Nanobody mutants against a bacterial cupin barrel protein

The target is a bacterial protein with a Cupin 2 conserved barrel domain. The site takes in its N-terminal stretch and neighbouring loops and strands. Nothing here was assayed: the structures and all effects on binding are computed predictions.

Target sequence: MNISEDIGTKLLFENDRVRVWDLALAPGESTGMHRHENDYLYVVIGGGTLRGVSSDGTKREARDMVDGHVQWRDVDGEDVHEAINVGDESWRNIIVELKG

Starting nanobody: QVQLQESGGGLVQAGGSLRLSCAVSGSSVSDYFTGWYRQAPGKQREFVASITAGGVLVYRDSVKGRFTISRDNAKNTVYLQMNSLKPEDTAVYYCNANRGALYRRPGGYNYWGQGTQVTVSS

Predicted complex (target, then binder):
């Protein structure tokens, strides 16, 4: 079964330069393993706690993030990981994926 | 097709223990996020505990220290060990398996069991 190349739960906007996603995760929910091939940033809405897991199974530290936090991510080739909402409240962020 | 069968529910006195099982058929449980959810009458379904395909465990705060989720790949089964049960744990418990939020779509990769009743008497 192919790894998802969607990086959010809903596509909000797309042109030749960018793809903008909404990502929503219920408490305890995982994105599932997915592939990033483009640089991106995300903007946290409301705050919450995520834990990342790399494709090799390595667990990253849980990260508490506040409403409005912006995180830039450089992608060199590809990055395959999953993100897990380890908090008791819903997680939401907006992702801006850069096509070039 | 993936199917989930819960078992292990029942009536138990407060302070007691139960172990719920979610037997998975049609696919390997290790390929899926698997979670336990519960719903009491008149309330919304709520998250209890989950285990990701990679083995990361998540618990609702109110069950931490009392409940333990685990997975046995050889038996293709996920367990919820529930200790120190309280009347407020009374609910129908549902098992869910999916490949994650980025894989959800109508009819795809999001499977639910029928539920098993847990009743905790005071």
């Amino acid at each position: 079964m192919n790894i998802s190349e969607d990086i959010g739960t809903k596509l909000l906007f797309e042109n030749d330069r960018v793809r903008v996603w909404d990502l929503a995760l219920a408490p305890g929910e995982s994105t599932g393993m997915h592939r990033h091939e483009n640089d991106y940033l995300y903007v946290v809405i409301g705050g919450g706690t995520l834990r990342g897991v790399s494709s090799d199974g390595t667990k990253r530290e849980a990260r508490d993030m506040v409403d409005g936090h912006v995180q830039w991510r450089d992608v060199d080739g590809e990055d395959v990981h999953e993100a897990i909402n380890v908090g008791d409240e819903s997680w939401r962020n907006i992702i801006v994926e850069l096509k070039g | 097709q993936v199917q989930l069968q819960e078992s292990g529910g029942g009536l138990v006195q407060a302070g007691g223990s139960l172990r719920l099982s979610c037997a998975v058929s049609g696919s390997s449980v290790s390929d899926y996020f698997t979670g336990w959810y519960r719903q009491a009458p008149g309330k919304q379904r709520e998250f209890v505990a989950s285990i990701t395909a990679g083995g990361v465990l998540v618990y609702r705060d109110s069950v931490k220290g009392r409940f333990t989720i685990s997975r046995d790949n050889a038996k293709n089964t996920v367990y919820l060990q529930m200790n120190s049960l309280k009347p407020e744990d009374t609910a129908v418990y549902y098992c869910n398996a999916n490949r994650g939020a980025l894989y959800r779509r109508p009819g795809g990769y999001n499977y639910w069991g029928q539920g098993t009743q847990v009743t905790v008497s005071s």

Numbering is sequential along each chain, not by an antibody scheme. All changes are in the nanobody, and each mutant is made from and compared with the parent sequence, the best design so far. At the start, CDR3 lies along target residues 1–9 and 29–34, while CDR2 and nearby framework meet target Gly28 and Ile84–Asp88.

Tyr59Asn + Gly100Ser + Leu102Asn alters CDR2 and CDR3. Tyr59 and Gly100 only graze the target, whereas Leu102 packs against target Ile7, Gly8, Thr9, Thr31 and His34 and pairs backbones with Thr31. Predicted binding is much weaker, and no reliable pose emerges. A polar amide may suit the leucine's niche poorly, though the changes cannot be separated.

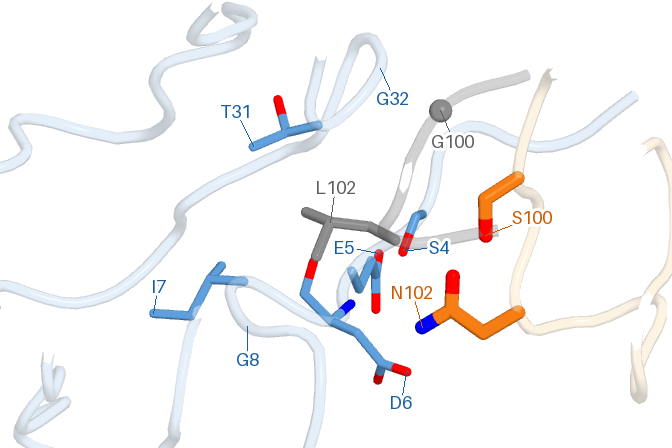
Leu102Asn and Gly100Ser overlaid on the parent's pose near target Ile7, Gly8 and Thr31, with old side chains gray, new ones orange and target residues blue. Throughout, dashed lines are the polar contacts of just the one model drawn; the text counts only contacts that most of the models share.

Tyr103Thr removes a CDR3 ring that rests on target Ser4 and Gly32 and hydrogen-bonds to the backbone of Ser4 and Met33. The change is predicted to impair binding. Threonine makes no lasting contact, probably because it is too short to reach the same partners.

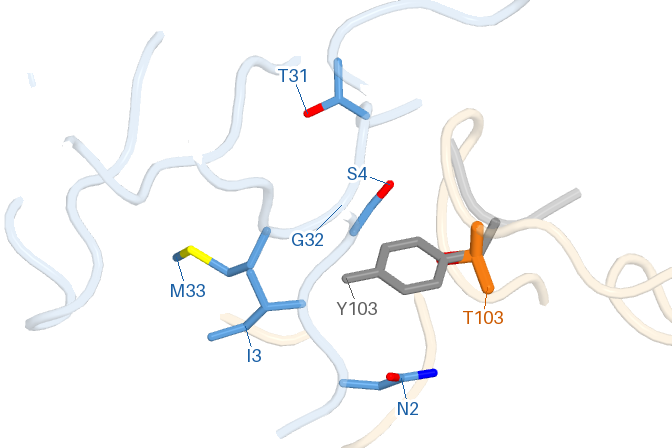
Tyr103Thr beside target Ser4, Gly32 and Met33.

Gly54Ser adds a side chain in CDR2, where glycine just brushes target Glu82. The modelled interface improves, and this becomes the parent sequence. Serine hydrogen-bonds to Glu82, and Leu102 gains a backbone hydrogen bond to target Ser4. A small hydroxyl plausibly satisfies the carboxylate without crowding it.

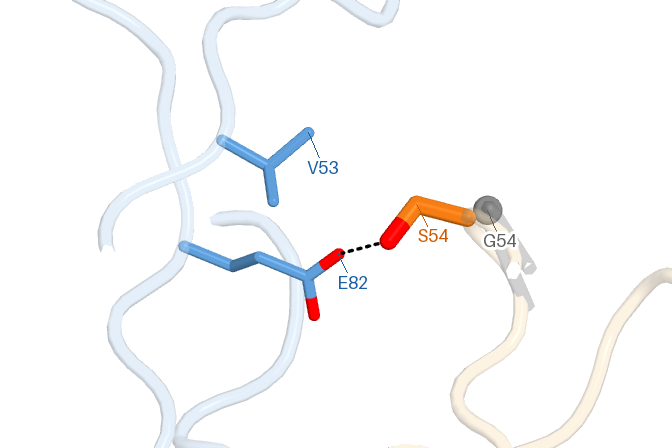
Gly54Ser with target Val53 and Glu82.

In Val58Gln + Gly100Tyr + Arg104Tyr, the outgoing CDR2 valine packs on target Gly28 and Val86, the glycine skims target Ser30–Gly32, and the CDR3 arginine forms a salt bridge with target Glu29. The mutant is predicted to be severely damaging and has no dependable pose. Lost charge pairing, added bulk or a polar group on a nonpolar contact could each contribute.

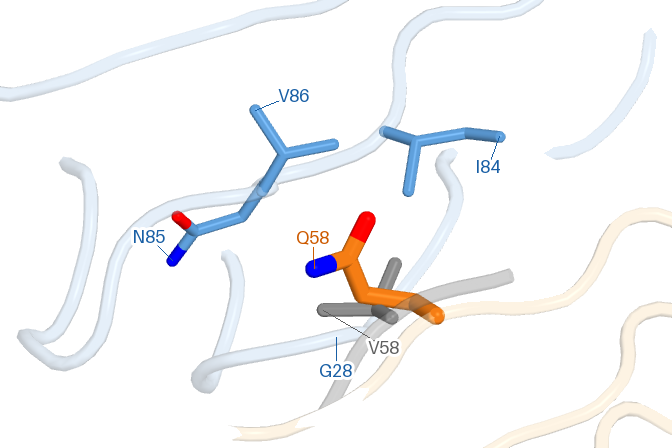
Val58Gln near target Gly28, Ile84 and Val86.

Tyr59Phe + Gly100Leu + Tyr103Arg replaces a marginal contact with target Asp88, the glycine beside target Ser30–Gly32, and the ring on target Ser4, Gly32 and Met33. Predicted binding is far weaker. The model cannot place this nanobody with confidence, so contacts offer no explanation. Leucine may be too bulky at 100, but that is not isolated.

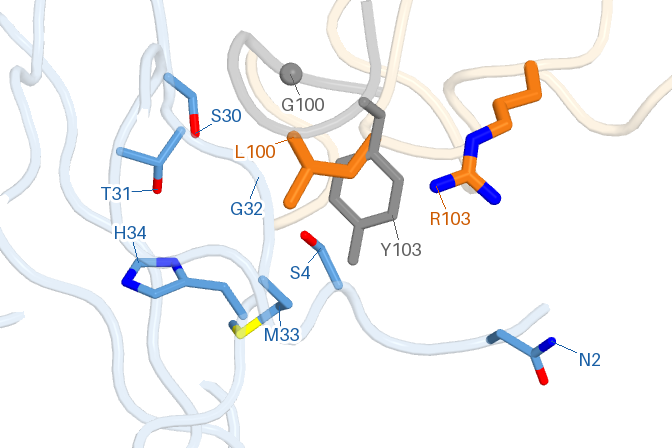
Tyr103Arg and Gly100Leu overlaid on the parent's pose near target Ser4 and Ser30–His34.

Val58Ala trims the side chain lying on target Gly28 and Val86. It is inferior by the score. Alanine loses Val86 and scarcely reaches target Gly28 and Asn85, suggesting that valine's branches fill useful space between the two target loops.

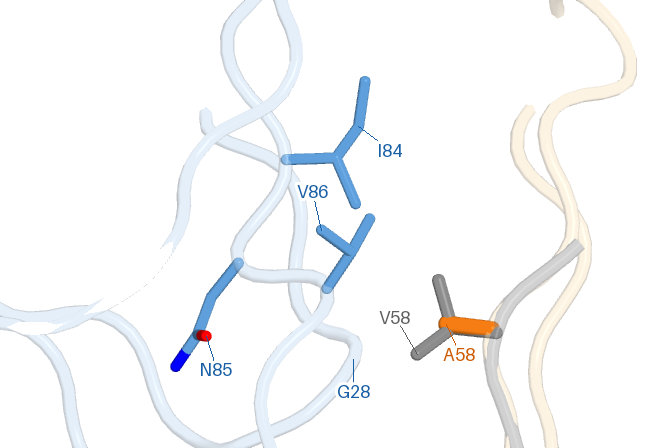
Val58Ala with target Gly28, Asn85 and Val86.

Thr52Tyr enlarges a CDR2 residue that leans on target Ile84. The modelled interface deteriorates. Tyrosine keeps Ile84, reaches target Ser30 and hydrogen-bonds to the target Gly28 backbone. However, binder Phe33 shifts off Gly28 and Glu29, and the bond from Ser54 to target Glu82 disappears. The ring seems to gain contacts at its neighbours' expense.

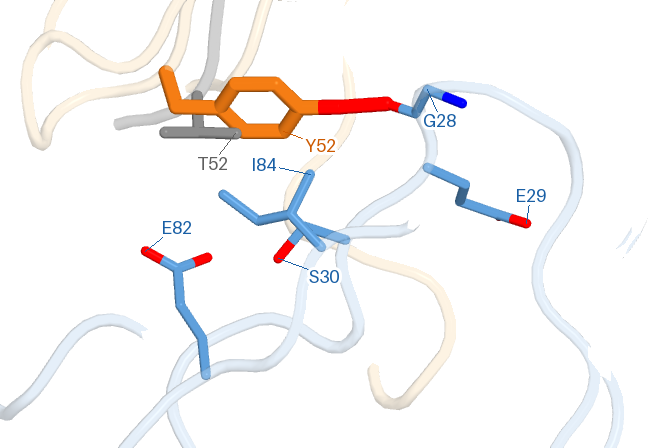
Thr52Tyr among target Gly28, Ser30, Glu82 and Ile84.

Thr52Val + Ser54Gln + Arg99Trp changes the residues contacting target Ile84, Glu82 and, from CDR3, Met1 and Asn2. It is predicted to impair binding greatly. Valine packs on Glu82 and Ile84, glutamine turns toward target Met33, Val53 and Ser55, and tryptophan rests on Asn2. Hydrogen bonds to target Glu82, Asn2, Ser4 and Asp88 are lost, which may outweigh the new contacts.

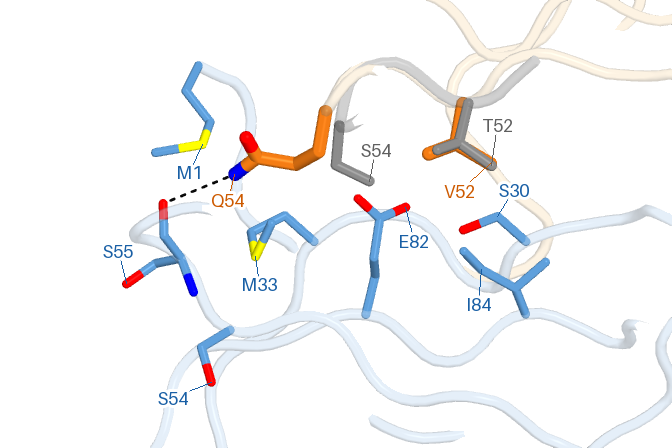
Ser54Gln and Thr52Val near target Met33, Ser55, Glu82 and Ile84.

Leu102Arg replaces the leucine nestled among target Ile7–Thr9, Thr31 and His34. Predicted binding is much weaker, with no credible pose. This single change marks 102 as a likely anchor, in a niche ill suited to a long, charged side chain.

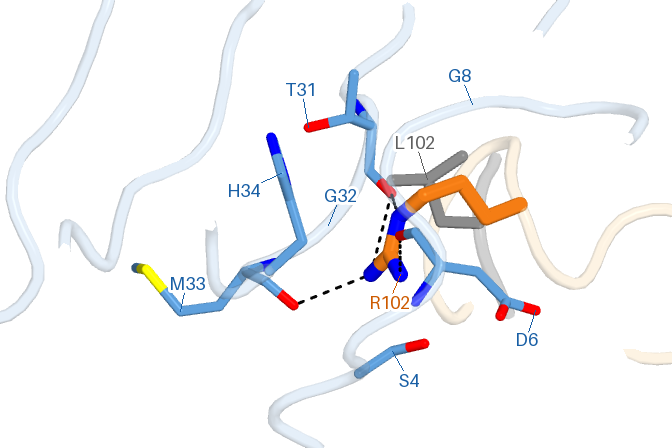
Leu102Arg beside target Gly8, Thr31 and His34.

Ala101His alters a CDR3 residue that touches target Glu29 and pairs backbones with target Ser30 and Thr31. The modelled interface deteriorates sharply. Histidine reaches target Thr9 and Leu25, but the Thr31 pairing goes and binder Tyr103 leaves target Ser4, even as Arg104 gains a salt bridge to target Asp6. The larger ring probably displaces the loop.

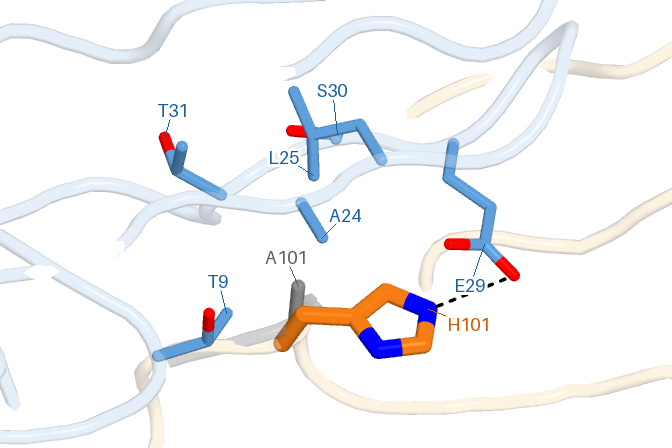
Ala101His among target Thr9, Leu25 and Glu29–Thr31.

Ser50Leu removes a CDR2 hydroxyl that hydrogen-bonds to the target Gly28 backbone. The mutant is far inferior by the score. Leucine hardly meets the target, and binder Phe33 and Val58 also lose Gly28. A small polar group appears to let this loop approach closely.

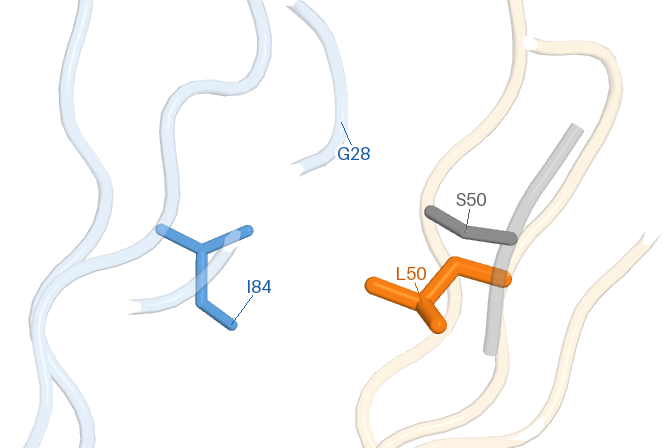
Ser50Leu with target Gly28 and Ile84.

Tyr109Gly deletes a late CDR3 side chain that packs on target Met1. The change is predicted to be advantageous and is carried forward. Glycine has no steady contact, and Leu102 loses its backbone bond to target Ser4. The contacts do not explain the gain; greater freedom for CDR3 is one possibility.

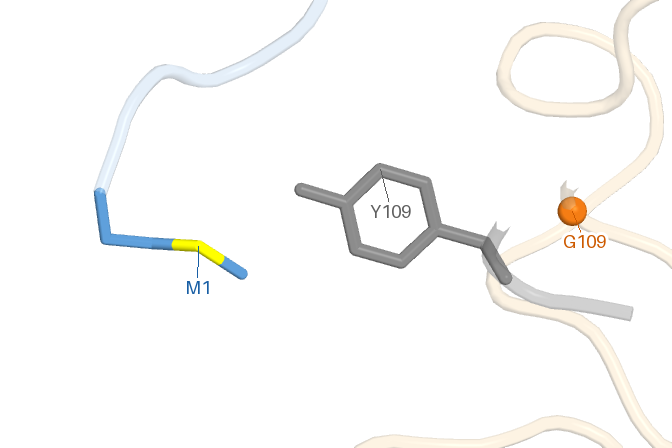
Tyr109Gly next to target Met1.

Phe33Ile + Gly100Asn + Tyr103Asp replaces the CDR1 ring on target Gly28 and Glu29, the glycine near target Ser30–Gly32, and the tyrosine on target Ser4 and Gly32. Predicted binding is stronger, making this the parent sequence. Isoleucine packs on Glu29 and Ser30, asparagine settles on Thr31 and Gly32, and aspartate makes little contact. Binder Arg104 now forms a salt bridge with target Asp6 and bonds to the target Gly8 backbone. Leu102 regains Ser4, while Ala101 loses Glu29 and Thr31. A resettled CDR3 may account for the gain, but no single change can be credited. Tyr103 is dispensable in this combination.

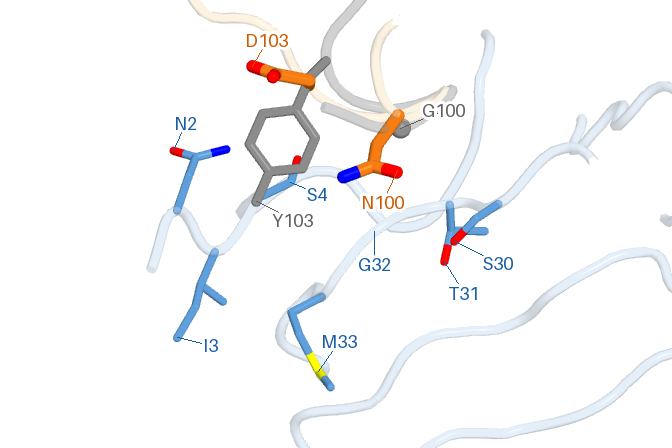
Tyr103Asp and Gly100Asn near target Asn2, Ser4, Thr31 and Gly32.

Leu102Ile + Asp103Ser + Arg104Lys changes the leucine against target Ile7–Thr9, its loosely engaged neighbour, and the arginine holding target Asp6, Gly8 and Thr9. It is predicted to be strongly damaging. Isoleucine keeps much of the packing but loses Thr9 and the Ser4 bond, serine grazes Ser4, and lysine finds no stable partner. Positive charge alone may not replace arginine's spread of hydrogen-bond donors, although leucine's shape could matter too.

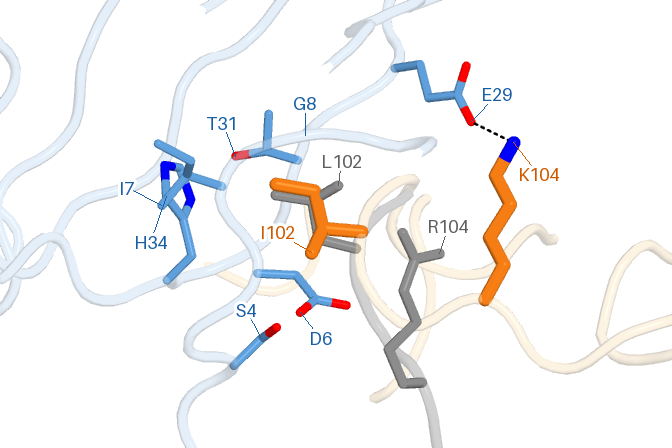
Leu102Ile and Arg104Lys near target Asp6, Ile7, Gly8 and Thr31.

Ser50Leu is made again in the current parent sequence, where serine still bonds to the target Gly28 backbone. It is predicted to impair binding, less steeply than before. Leucine now packs on Gly28, but binder Phe47 loses that contact. Nonpolar packing apparently cannot make up for the hydrogen bond.

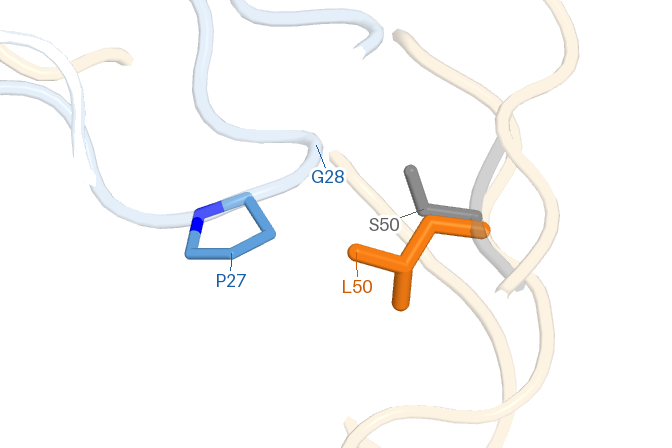
Ser50Leu beside target Pro27 and Gly28.

Ile33Arg puts a positive charge in place of the isoleucine on target Glu29 and Ser30. The modelled interface deteriorates markedly. Arginine touches Glu29 without forming a salt bridge and loses Ser30. The position seems to favor nonpolar packing, despite the nearby acid.

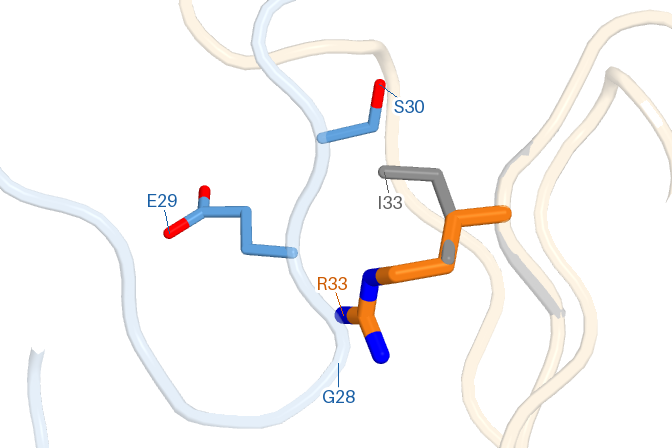
Ile33Arg with target Gly28, Glu29 and Ser30.

Arg104Glu reverses the charge of the residue that pairs with target Asp6 and bonds to the backbone of target Gly8 and Thr9. Predicted binding is weaker. Glutamate hydrogen-bonds to target Ser4 and the Asp6 backbone, but sits close to Asp6's like charge. Repulsion and the lost salt bridge are likely causes.

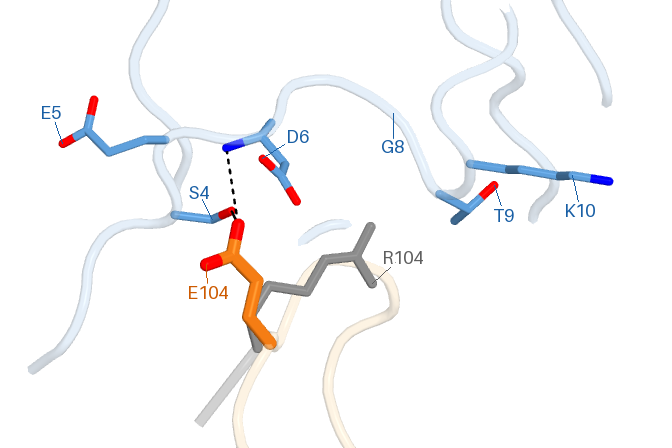
Arg104Glu near target Ser4, Asp6, Gly8 and Thr9.

Val58Asn + Leu102Ala + Arg105Leu changes the valine on target Gly28 and Val86, the leucine between target Ile7–Thr9 and Thr31, and a CDR3 arginine on target Asn2. The mutant is greatly inferior by the score, and its pose is unresolved. Giving up nonpolar packing at both 58 and 102 is a plausible cause, while the role of 105 stays unknown.

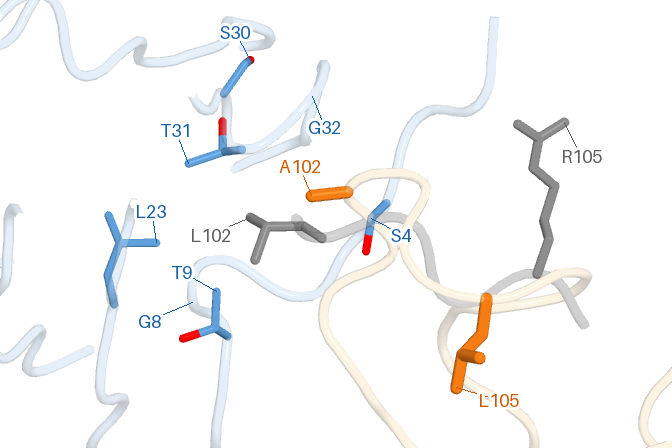
Leu102Ala and Arg105Leu near target Ser4, Gly8, Thr9 and Thr31.

Asn98Gly removes a CDR3 side chain that lightly touches target Glu29. It is predicted to be tolerated, with essentially no difference, and the parent sequence stays. Glycine makes no persistent contact, and binder Ala101 picks up Glu29. The asparagine appears to contribute little.

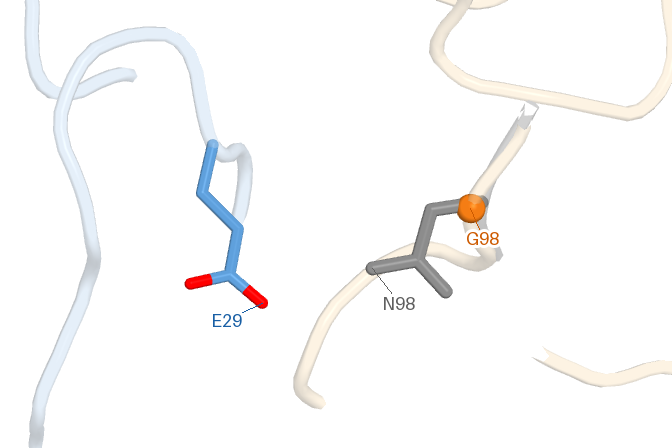
Asn98Gly beside target Glu29.

The best design overall carries Phe33Ile + Gly54Ser + Gly100Asn + Tyr103Asp + Tyr109Gly. It is far superior to the start by the score, and its predicted interface is confident.

Final nanobody: QVQLQESGGGLVQAGGSLRLSCAVSGSSVSDYITGWYRQAPGKQREFVASITASGVLVYRDSVKGRFTISRDNAKNTVYLQMNSLKPEDTAVYYCNANRNALDRRPGGGNYWGQGTQVTVSS

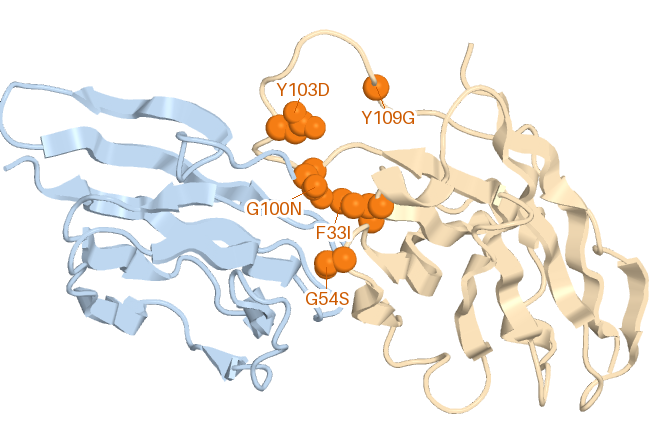
The whole final complex, with the target pale blue, the binder pale orange and side chains that differ from the start as orange spheres.

For this target, the predictions favor a CDR3 that lies closely between target Ser4–Thr9 and Ser30–His34. Binder position 102 is best served by leucine, packing on both stretches and pairing backbones with Thr31. Beside it, they favor small alanine at 101 and arginine at 104, facing target Asp6 and the Gly8–Thr9 backbone. Asn100 and Asp103 are supported only together with Ile33, and glycine is preferred to tyrosine at 109.

Elsewhere on the binder, the predictions favor serine at 50 for the target Gly28 backbone, serine at 54 for target Glu82, compact threonine at 52 against target Ile84, valine at 58 against target Gly28 and Val86, and a nonpolar residue at 33 over target Glu29. Binder Phe47, Val56 and Asp61 also contact the target but are untested.

The predictions argue against extra bulk at binder positions 50, 52 and 101, arginine at 33 or 102, an acid at 104, and trimming 58. Larger side chains here often make new contacts while disturbing existing ones, so the modelled interface rewards close fit and well-placed hydrogen bonds over size.